# Reading a minibinder interface on a Rhodococcus single-stranded DNA-binding protein

A phenylalanine sits on a helix of our target, with a proline and a leucine close by and glutamates along its flank. Beyond this greasy patch lie a strand and a long, charged tail. The target is single-stranded DNA-binding protein from Rhodococcus, and our binder is a helical protein of 90 residues.

The target sequence is: MALANLSGKGFIIGEIELKFIGDRPVANFPVAFNKDKKNESTGQWEKDKSAVIRCAAWGPLAEFVKENFDAKTEIELSGEFYIRPYEKDGETRQSAELTVRTVSSPIPKRKSNNDAPADPWGSA

The starting design is: SEEAREILRYLRELLRRIERFAEHEYLRELAEDFTRFFEQEIDYAEDWFREIEEGGEESEEDIEELLRYIENLRNSMEMVLDFFERKAAQ

The predicted pose of the binder on its target:
Amino acid sequence: MALANLSGKGFIIGEIELKFIGDRPVANFPVAFNKDKKNESTGQWEKDKSAVIRCAAWGPLAEFVKENFDAKTEIELSGEFYIRPYEKDGETRQSAELTVRTVSSPIPKRKSNNDAPADPWGSA
Amino acid sequence: SEEAREILRYLRELLRRIERFAEHEYLRELAEDFTRFFEQEIDYAEDWFREIEEGGEESEEDIEELLRYIENLRNSMEMVLDFFERKAAQ
Repeated sequence: MALANLSGKGFIIGEIELKFIGDRPVANFPVAFNKDKKNESTGQWEKDKSAVIRCAAWGPLAEFVKENFDAKTEIELSGEFYIRPYEKDGETRQSAELTVRTVSSPIPKRKSNNDAPADPWGSA
Repeated sequence: SEEAREILRYLRELLRRIERFAEHEYLRELAEDFTRFFEQEIDYAEDWFREIEEGGEESEEDIEELLRYIENLRNSMEMVLDFFERKAAQ
């Protein structure tokens, strides 16, 4: 496959739709990926970058996702990424899509004893 | 700590059980993918435990952090194994 692979940790923001195309199951679900930034004027955290990606899982993976995940839960996933154009109300729009290869519940990362970020504004 | 060592041994047993589902035609590819993923996670946890032991006196905070990690890994592996066992029985 020549398309890009995408992986990351995100949130399922809609229902996981399980259906069959012929005898092959597919689960469709939207996942949001967000990165926050600190507003230096207010000191508050706000969204910096975000993406909503329409994920599809096939076969036994579709069944696994439907049985073990729900809307408003975190998910760690990877797969093949692409953009699909479509028409709605006379406008061309684009859908970011992922054909999922692997999923898991997020696993907490090891904290670093020496990698705590310095506070460049508060303690310097 | 002996608790972390026991959980790590159990994770290796869970991994072997998951790996056997690669013999199941419908589950083969998924079982291979999960085996590869979980093996990497267990290797990481075992290295982390070894670092704590080789660093001298075990601190309670270091061991507690590792225990949270491997307990969450165990839960994930049990979820996958339960799914595989149910599908193979169908």

Every structure and binding outcome here is computed, and none has been measured in an experiment.

Binder helix 2 runs from the target's P60 and L61, past V103 and S104 on the strand, to R110 in the tail. Binder helix 3 meets the tail too, then covers the target's F64 and pairs with its E63 and E67. Each mutant is made from, and compared with, the best design so far, which we call the working design.

## Along helices 2 and 3

Would we regret ordering L27V+F34P+E41D? Probably; predicted binding gets worse. On binder helix 2, L27 rests on target P60, F34 lies against target F64 and V103, and E41 grazes target I107. The mutant cannot be placed reliably. Proline removes an aromatic ring and tends to break helices, making it a reasonable suspect, though it is not tested alone.

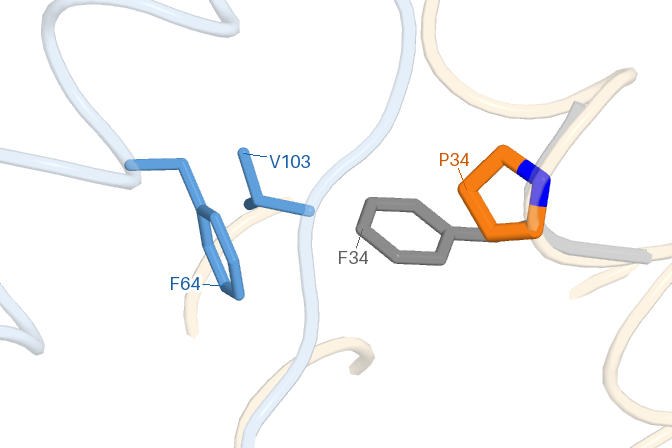
F34P is laid onto the earlier pose near target F64 and V103, with the old side chain gray, the new one orange and target residues blue. Only one of the repeated predictions is pictured each time, with dashes for its possible hydrogen bonds; the text goes by what most predictions agree on, which may be fewer bonds.

Is E41D+R86E an improvement or a regression? A regression in predicted binding, with no dependable bound structure. Binder E41 only brushes target I107, but R86 on helix 3 forms a salt bridge with target E67. Glutamate there would set acid against acid, which may explain the loss.

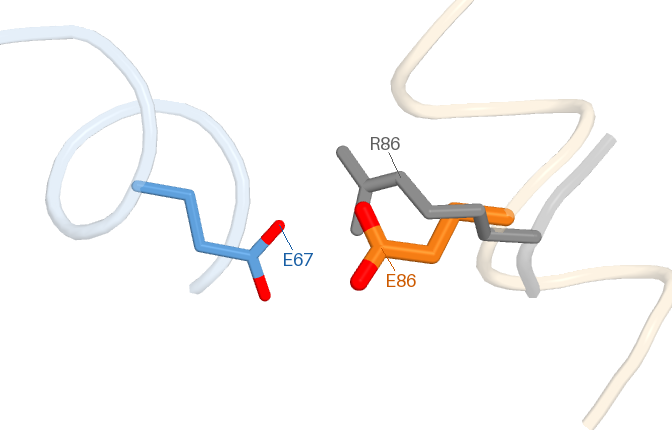
R86E is shown beside target E67.

True or false: D33S+D62L+L73Y binds about as well as the working design? False; it is predicted to bind worse. Binder D33 skims target R101 and T102, binder D62 has no lasting partner, and binder L73 just reaches target I107. Tyrosine might crowd helix 3, but the mutant's placement is uncertain and these light contacts explain little.

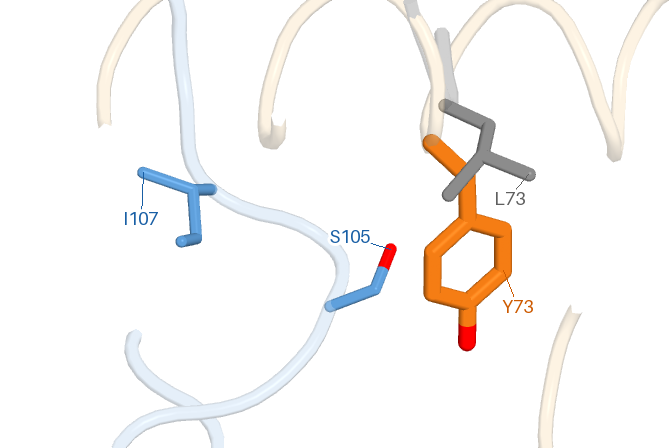
L73Y is shown with target S105 and I107.

Would D33N+Y44M be an order to regret? Probably; computed binding weakens. Both helix 2 residues sit at the margin, D33 near target R101 and T102, and Y44 near target R110. No convincing complex emerges, and the old contacts do not tell us why.

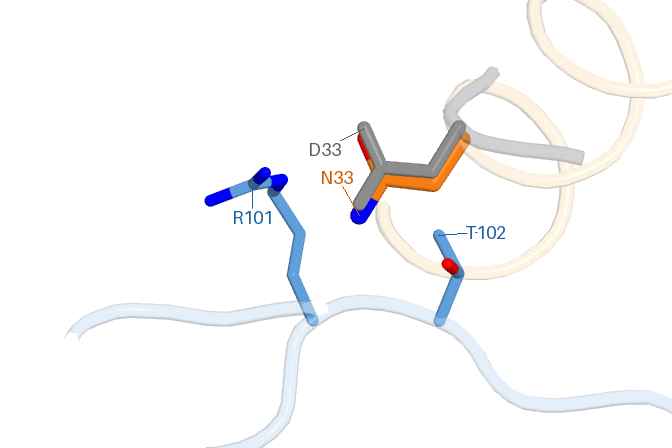
D33N is shown near target R101 and T102.

Does F34L+D62P+R86E move us forward or back? Back, by prediction, and its position on the target is unresolved. It removes the binder ring that lies on target F64 and V103, puts proline into helix 3, and again reverses the charge facing target E67. Any of these could contribute.

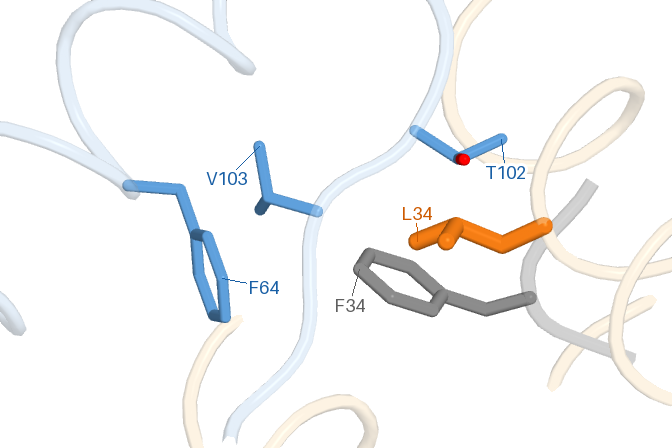
F34L is shown with target F64, T102 and V103.

Is it true that M79L+K87N matches the working design? No; modelled binding is worse. On binder helix 3, M79 leans on target F64 and N68, while K87 makes salt bridges with target E63 and E67. Short, neutral asparagine cannot supply that charge pairing, and branched leucine may fit differently. Without a trustworthy pose, both ideas remain guesses.

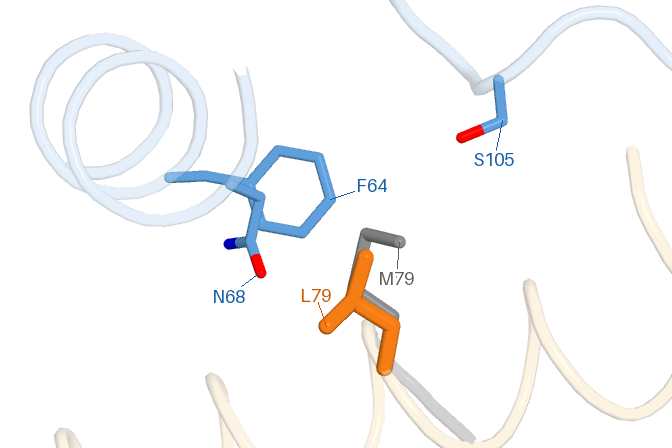
M79L is laid onto the earlier pose beside target F64, N68 and S105.

## Facing the target's strand

Would we be sorry to order F34Y+F37Q? No; predicted binding improves greatly. In the middle of binder helix 2, F34 lies against target F64 and V103, and F37 against target S104. The new Y34 rests on target T102 and hydrogen bonds to the backbone of target V103, while Q37 hydrogen bonds to target T102 and touches target W121. Binder E41 also gains contact with that tryptophan, and binder Y44 with target P117 and P120.

Phenylalanine can cover a strand's polar groups, but tyrosine and glutamine can hydrogen bond to them. That plausibly explains the gain, although we cannot divide the credit. Both changes enter the working design.

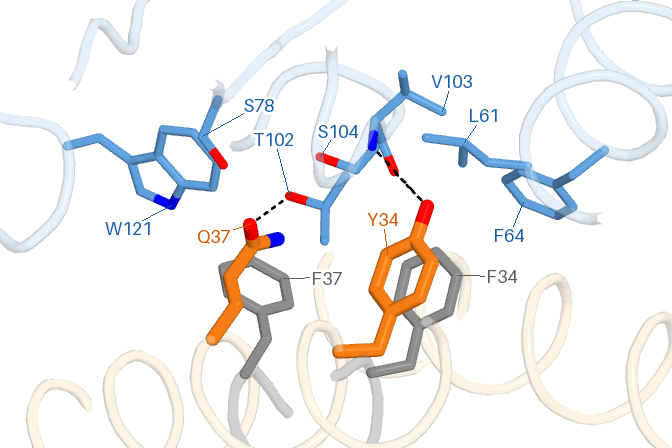
F34Y+F37Q is shown among target F64, T102, V103, S104 and W121.

Is D33N+D62E an advance or a setback? An advance in predicted binding. In the working design, binder D33 now lies against target R101, and binder D62 forms a salt bridge with target R110. Their replacements keep those contacts. Elsewhere, binder Q37 adds a hydrogen bond to target S104, while binder E41 leaves target W121. A subtle reseating along the strand may be responsible, and we carry both changes forward. Notice that D33N fares differently here than it does alongside Y44M in the starting design.

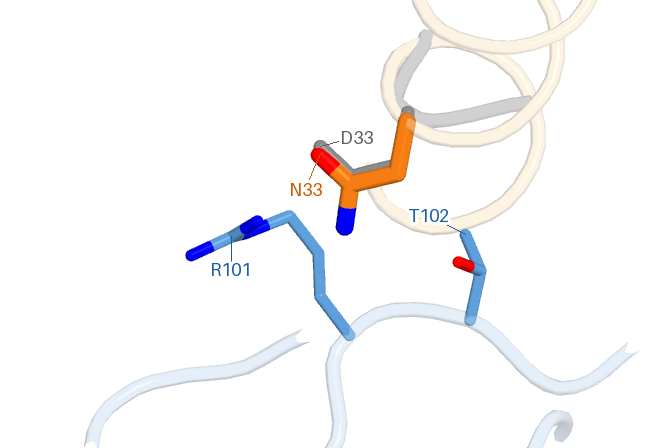
D33N is shown beside target R101 and T102.

## Around the target's helix and the adjoining strand

True or false: Y26R+S76A leaves binding about where it is? False; the prediction is far worse. Binder Y26 rests on target P60 and hydrogen bonds to target E63; arginine stays on the proline and makes a salt bridge instead. Binder position 76 still only grazes the target around S105. Binder R68 gains contact with target P108, but Q37 loses its bond to target S104, and F83 its contact with target E67. The new salt bridge apparently cannot make up for a poorer overall fit.

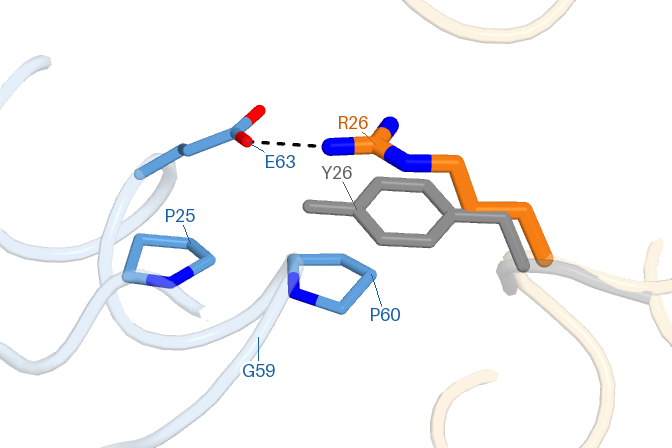
Y26R is shown with target P25, G59, P60 and E63.

Would we regret L27I+Y69F? Not really; predicted binding is about unchanged. Binder position 27 still touches target P60, and the ring at binder position 69 still lies on target I107, suggesting that its hydroxyl adds little. We keep the working design as it is.

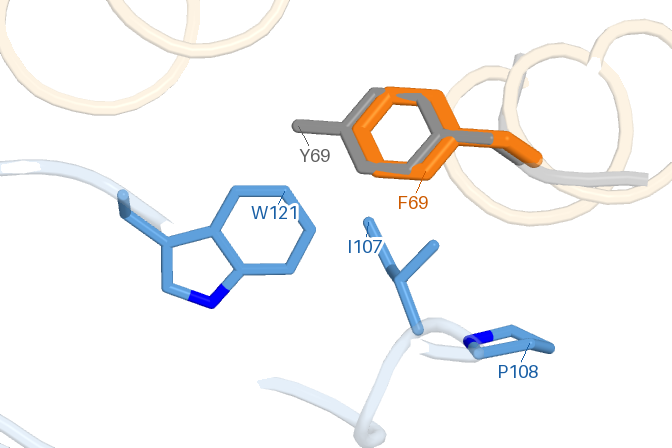
Y69F is shown near target I107, P108 and W121.

Is E41R+F83R a gain or a loss? A large loss in computed binding, with no credible docked arrangement. Binder E41 is barely in reach of target I107, whereas F83 on helix 3 nestles among target P60, E63, F64 and E67. Those glutamates might seem to invite arginine, but the site probably needs the ring's broad nonpolar face. The charge reversal at binder position 41 may also hurt.

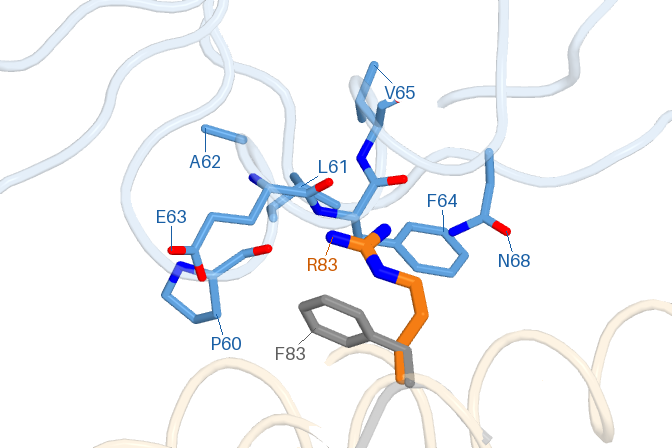
F83R is laid onto the earlier pose among target P60, L61, E63 and F64.

Can we say that Y34M+Q37A+R86M binds on par with the working design? No; it is expected to bind far worse. Binder M34 still touches target T102 but has no bond to the backbone of target V103. Alanine gives up the glutamine's bonds to target T102 and S104, and M86 loses the salt bridge to target E67. Binder N72 also slips off target I107. Nonpolar side chains seem poor substitutes for this set of polar partners.

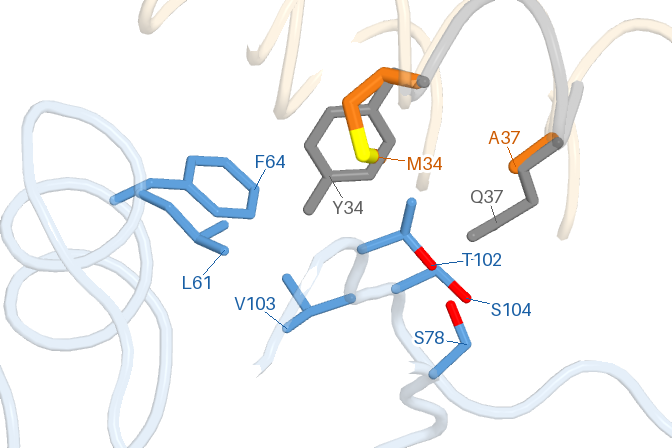
Y34M+Q37A is shown facing target T102, V103 and S104.

Is L27W+R36T a mutant we would wish we had skipped? Not really; modelled binding is about the same. Tryptophan takes over the leucine's contact with target P60, and binder position 36 engages nothing consistently in either form. Binder Y26 loses its hydrogen bond to target E63, and binder K87 its close packing there. Position 27 appears tolerant of bulk, but neither change is kept.

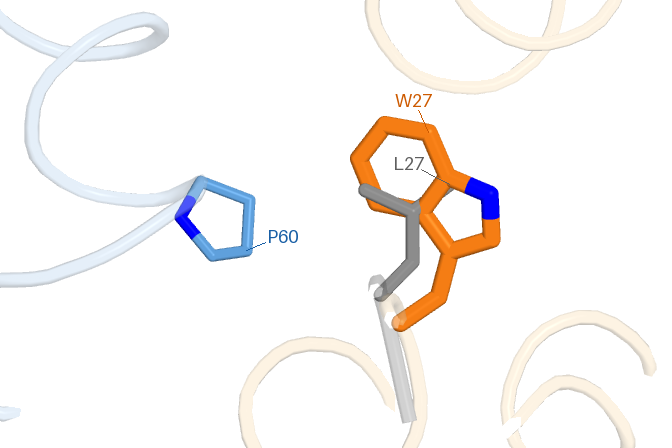
L27W is shown against target P60.

Does Y26I+N33E+E65S improve on the working design or fall behind? It falls far behind in predicted binding. Binder I26 keeps target P60 but cannot hydrogen bond to target E63, and E33 still lies against target R101. On helix 3, E65 contacts target R110 and K111 and bonds to the latter's backbone; serine hardly reaches that lysine. Binder Q37, N72 and K87 also lose interactions with target S104, I107 and E63, respectively. Since the previous mutant tolerates losing the bond from Y26, that loss alone is an unlikely explanation.

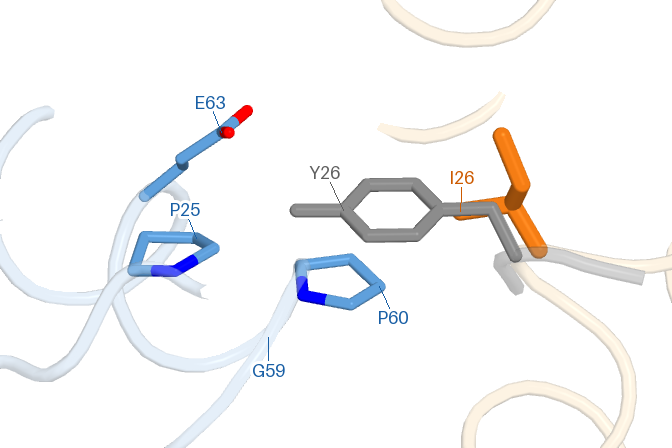
Y26I is shown with target P25, G59, P60 and E63.

True or false: Y26F+L30N and the working design bind about equally? False; the mutant is predicted to bind far worse, and finds no clear seat on the target. Binder position 26 gives up the hydroxyl that bonds to target E63, while L30, which covers target P60 and L61, becomes polar. An amide against that greasy surface is the likelier problem, though the changes are not separated.

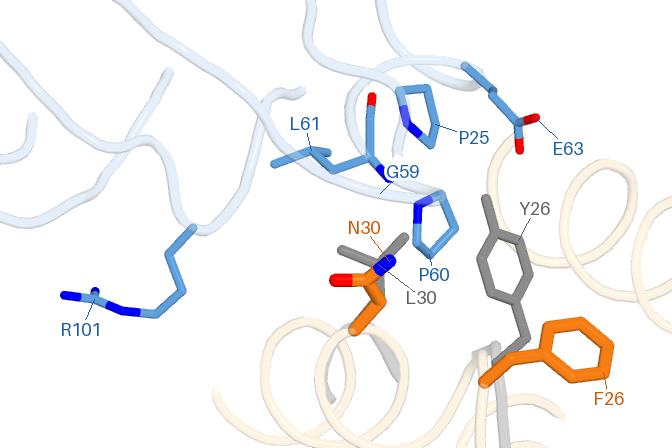
Y26F+L30N is laid onto the earlier pose near target P60, L61 and E63.

## Toward the target's tail

Would ordering R36Q+S76N+M79K bring regret? No; it improves predicted binding. On binder helix 3, S76 scarcely reaches target S105, but the longer asparagine hydrogen bonds to its backbone. Binder K79 keeps methionine's contact with target F64, presumably through its hydrocarbon stem, while letting go of target N68 and F69. Binder position 36 stays uninvolved, and binder E41 gains a hydrogen bond to target W121. The new backbone bond is an appealing explanation, but no mutant isolates it. All three changes join the working design.

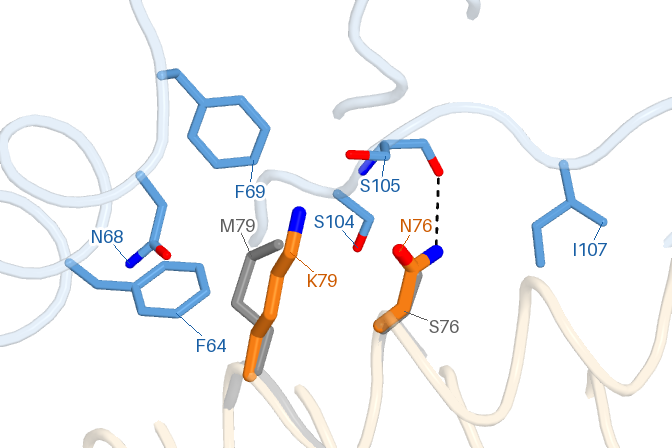
S76N+M79K is shown with target F64, N68, F69 and S105.

Is E65R+Y69I+N76R an improvement or a regression? A predicted regression. Binder R65 loses the glutamate's bond to the backbone of target K111 and brings positive charge to an already basic stretch. Binder position 69 shifts from target I107 to P108, and R76 trades the bond to target S105 for contact with target S104 and I107. Although binder N72 gains a bond to the backbone of target P106, Q37 loses target S104 and W121, and E41 loses target P120. The lost hydrogen bonds may outweigh what is gained.

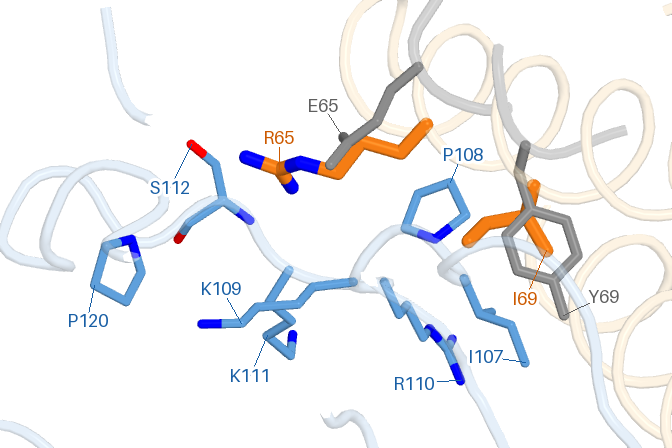
E65R+Y69I is shown along target I107, P108, R110 and K111.

Is it true that Y44V+Y69F binds about as well as the working design? True, as computed. Binder Y44 lies across target A118, D119 and P120, while valine holds none of them. Binder Q37 and E41 also release the end of the tail, and binder F69 stays on target I107. So much contact lost at no clear cost suggests that the tail's far end contributes little. The working design stays.

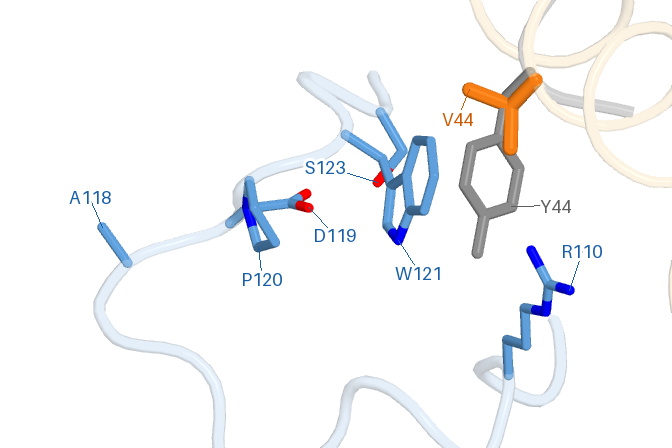
Y44V is shown near target A118, D119, P120 and W121.

## The interface as a whole

The best design carries D33N+F34Y+R36Q+F37Q+D62E+S76N+M79K. It is predicted to bind far better than the starting design, with a confidently modelled interface.

Its sequence is: SEEAREILRYLRELLRRIERFAEHEYLRELAENYTQQFEQEIDYAEDWFREIEEGGEESEEEIEELLRYIENLRNNMEKVLDFFERKAAQ

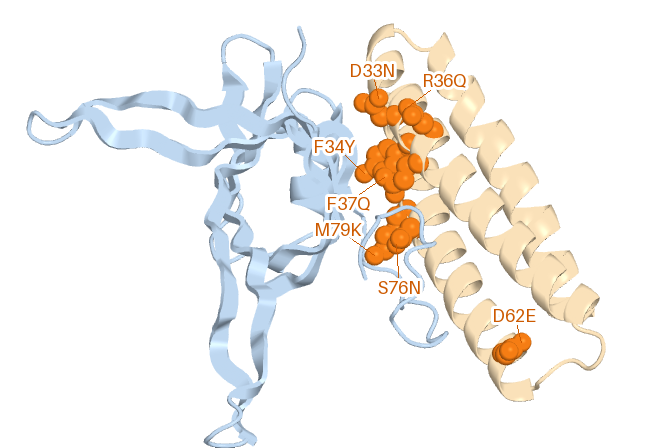
The final complex has the target in pale blue and the binder in pale orange, with side chains that differ from the start as orange spheres.

So what does this target want? Over its P60, L61 and F64, the predictions favor nonpolar cover from binder L30 and F83, edged by Y26, with positive R86 and K87 facing the target's glutamates. Along the target's T102 to S105, they favor hydrogen bonding side chains: tyrosine at binder position 34, glutamine at 37 and asparagine at 76. At the basic stretch of the tail, they favor keeping binder E65, which reaches the backbone of target K111.

Binder positions 27, 36 and 44 look more forgiving, and either tyrosine or phenylalanine serves at 69. Because every mutant combines changes, the warnings are inferences too. The predictions favor avoiding proline within the helices, like charges facing each other, polar replacements for L30 or F83, and side chains that cannot hydrogen bond to the target's strand.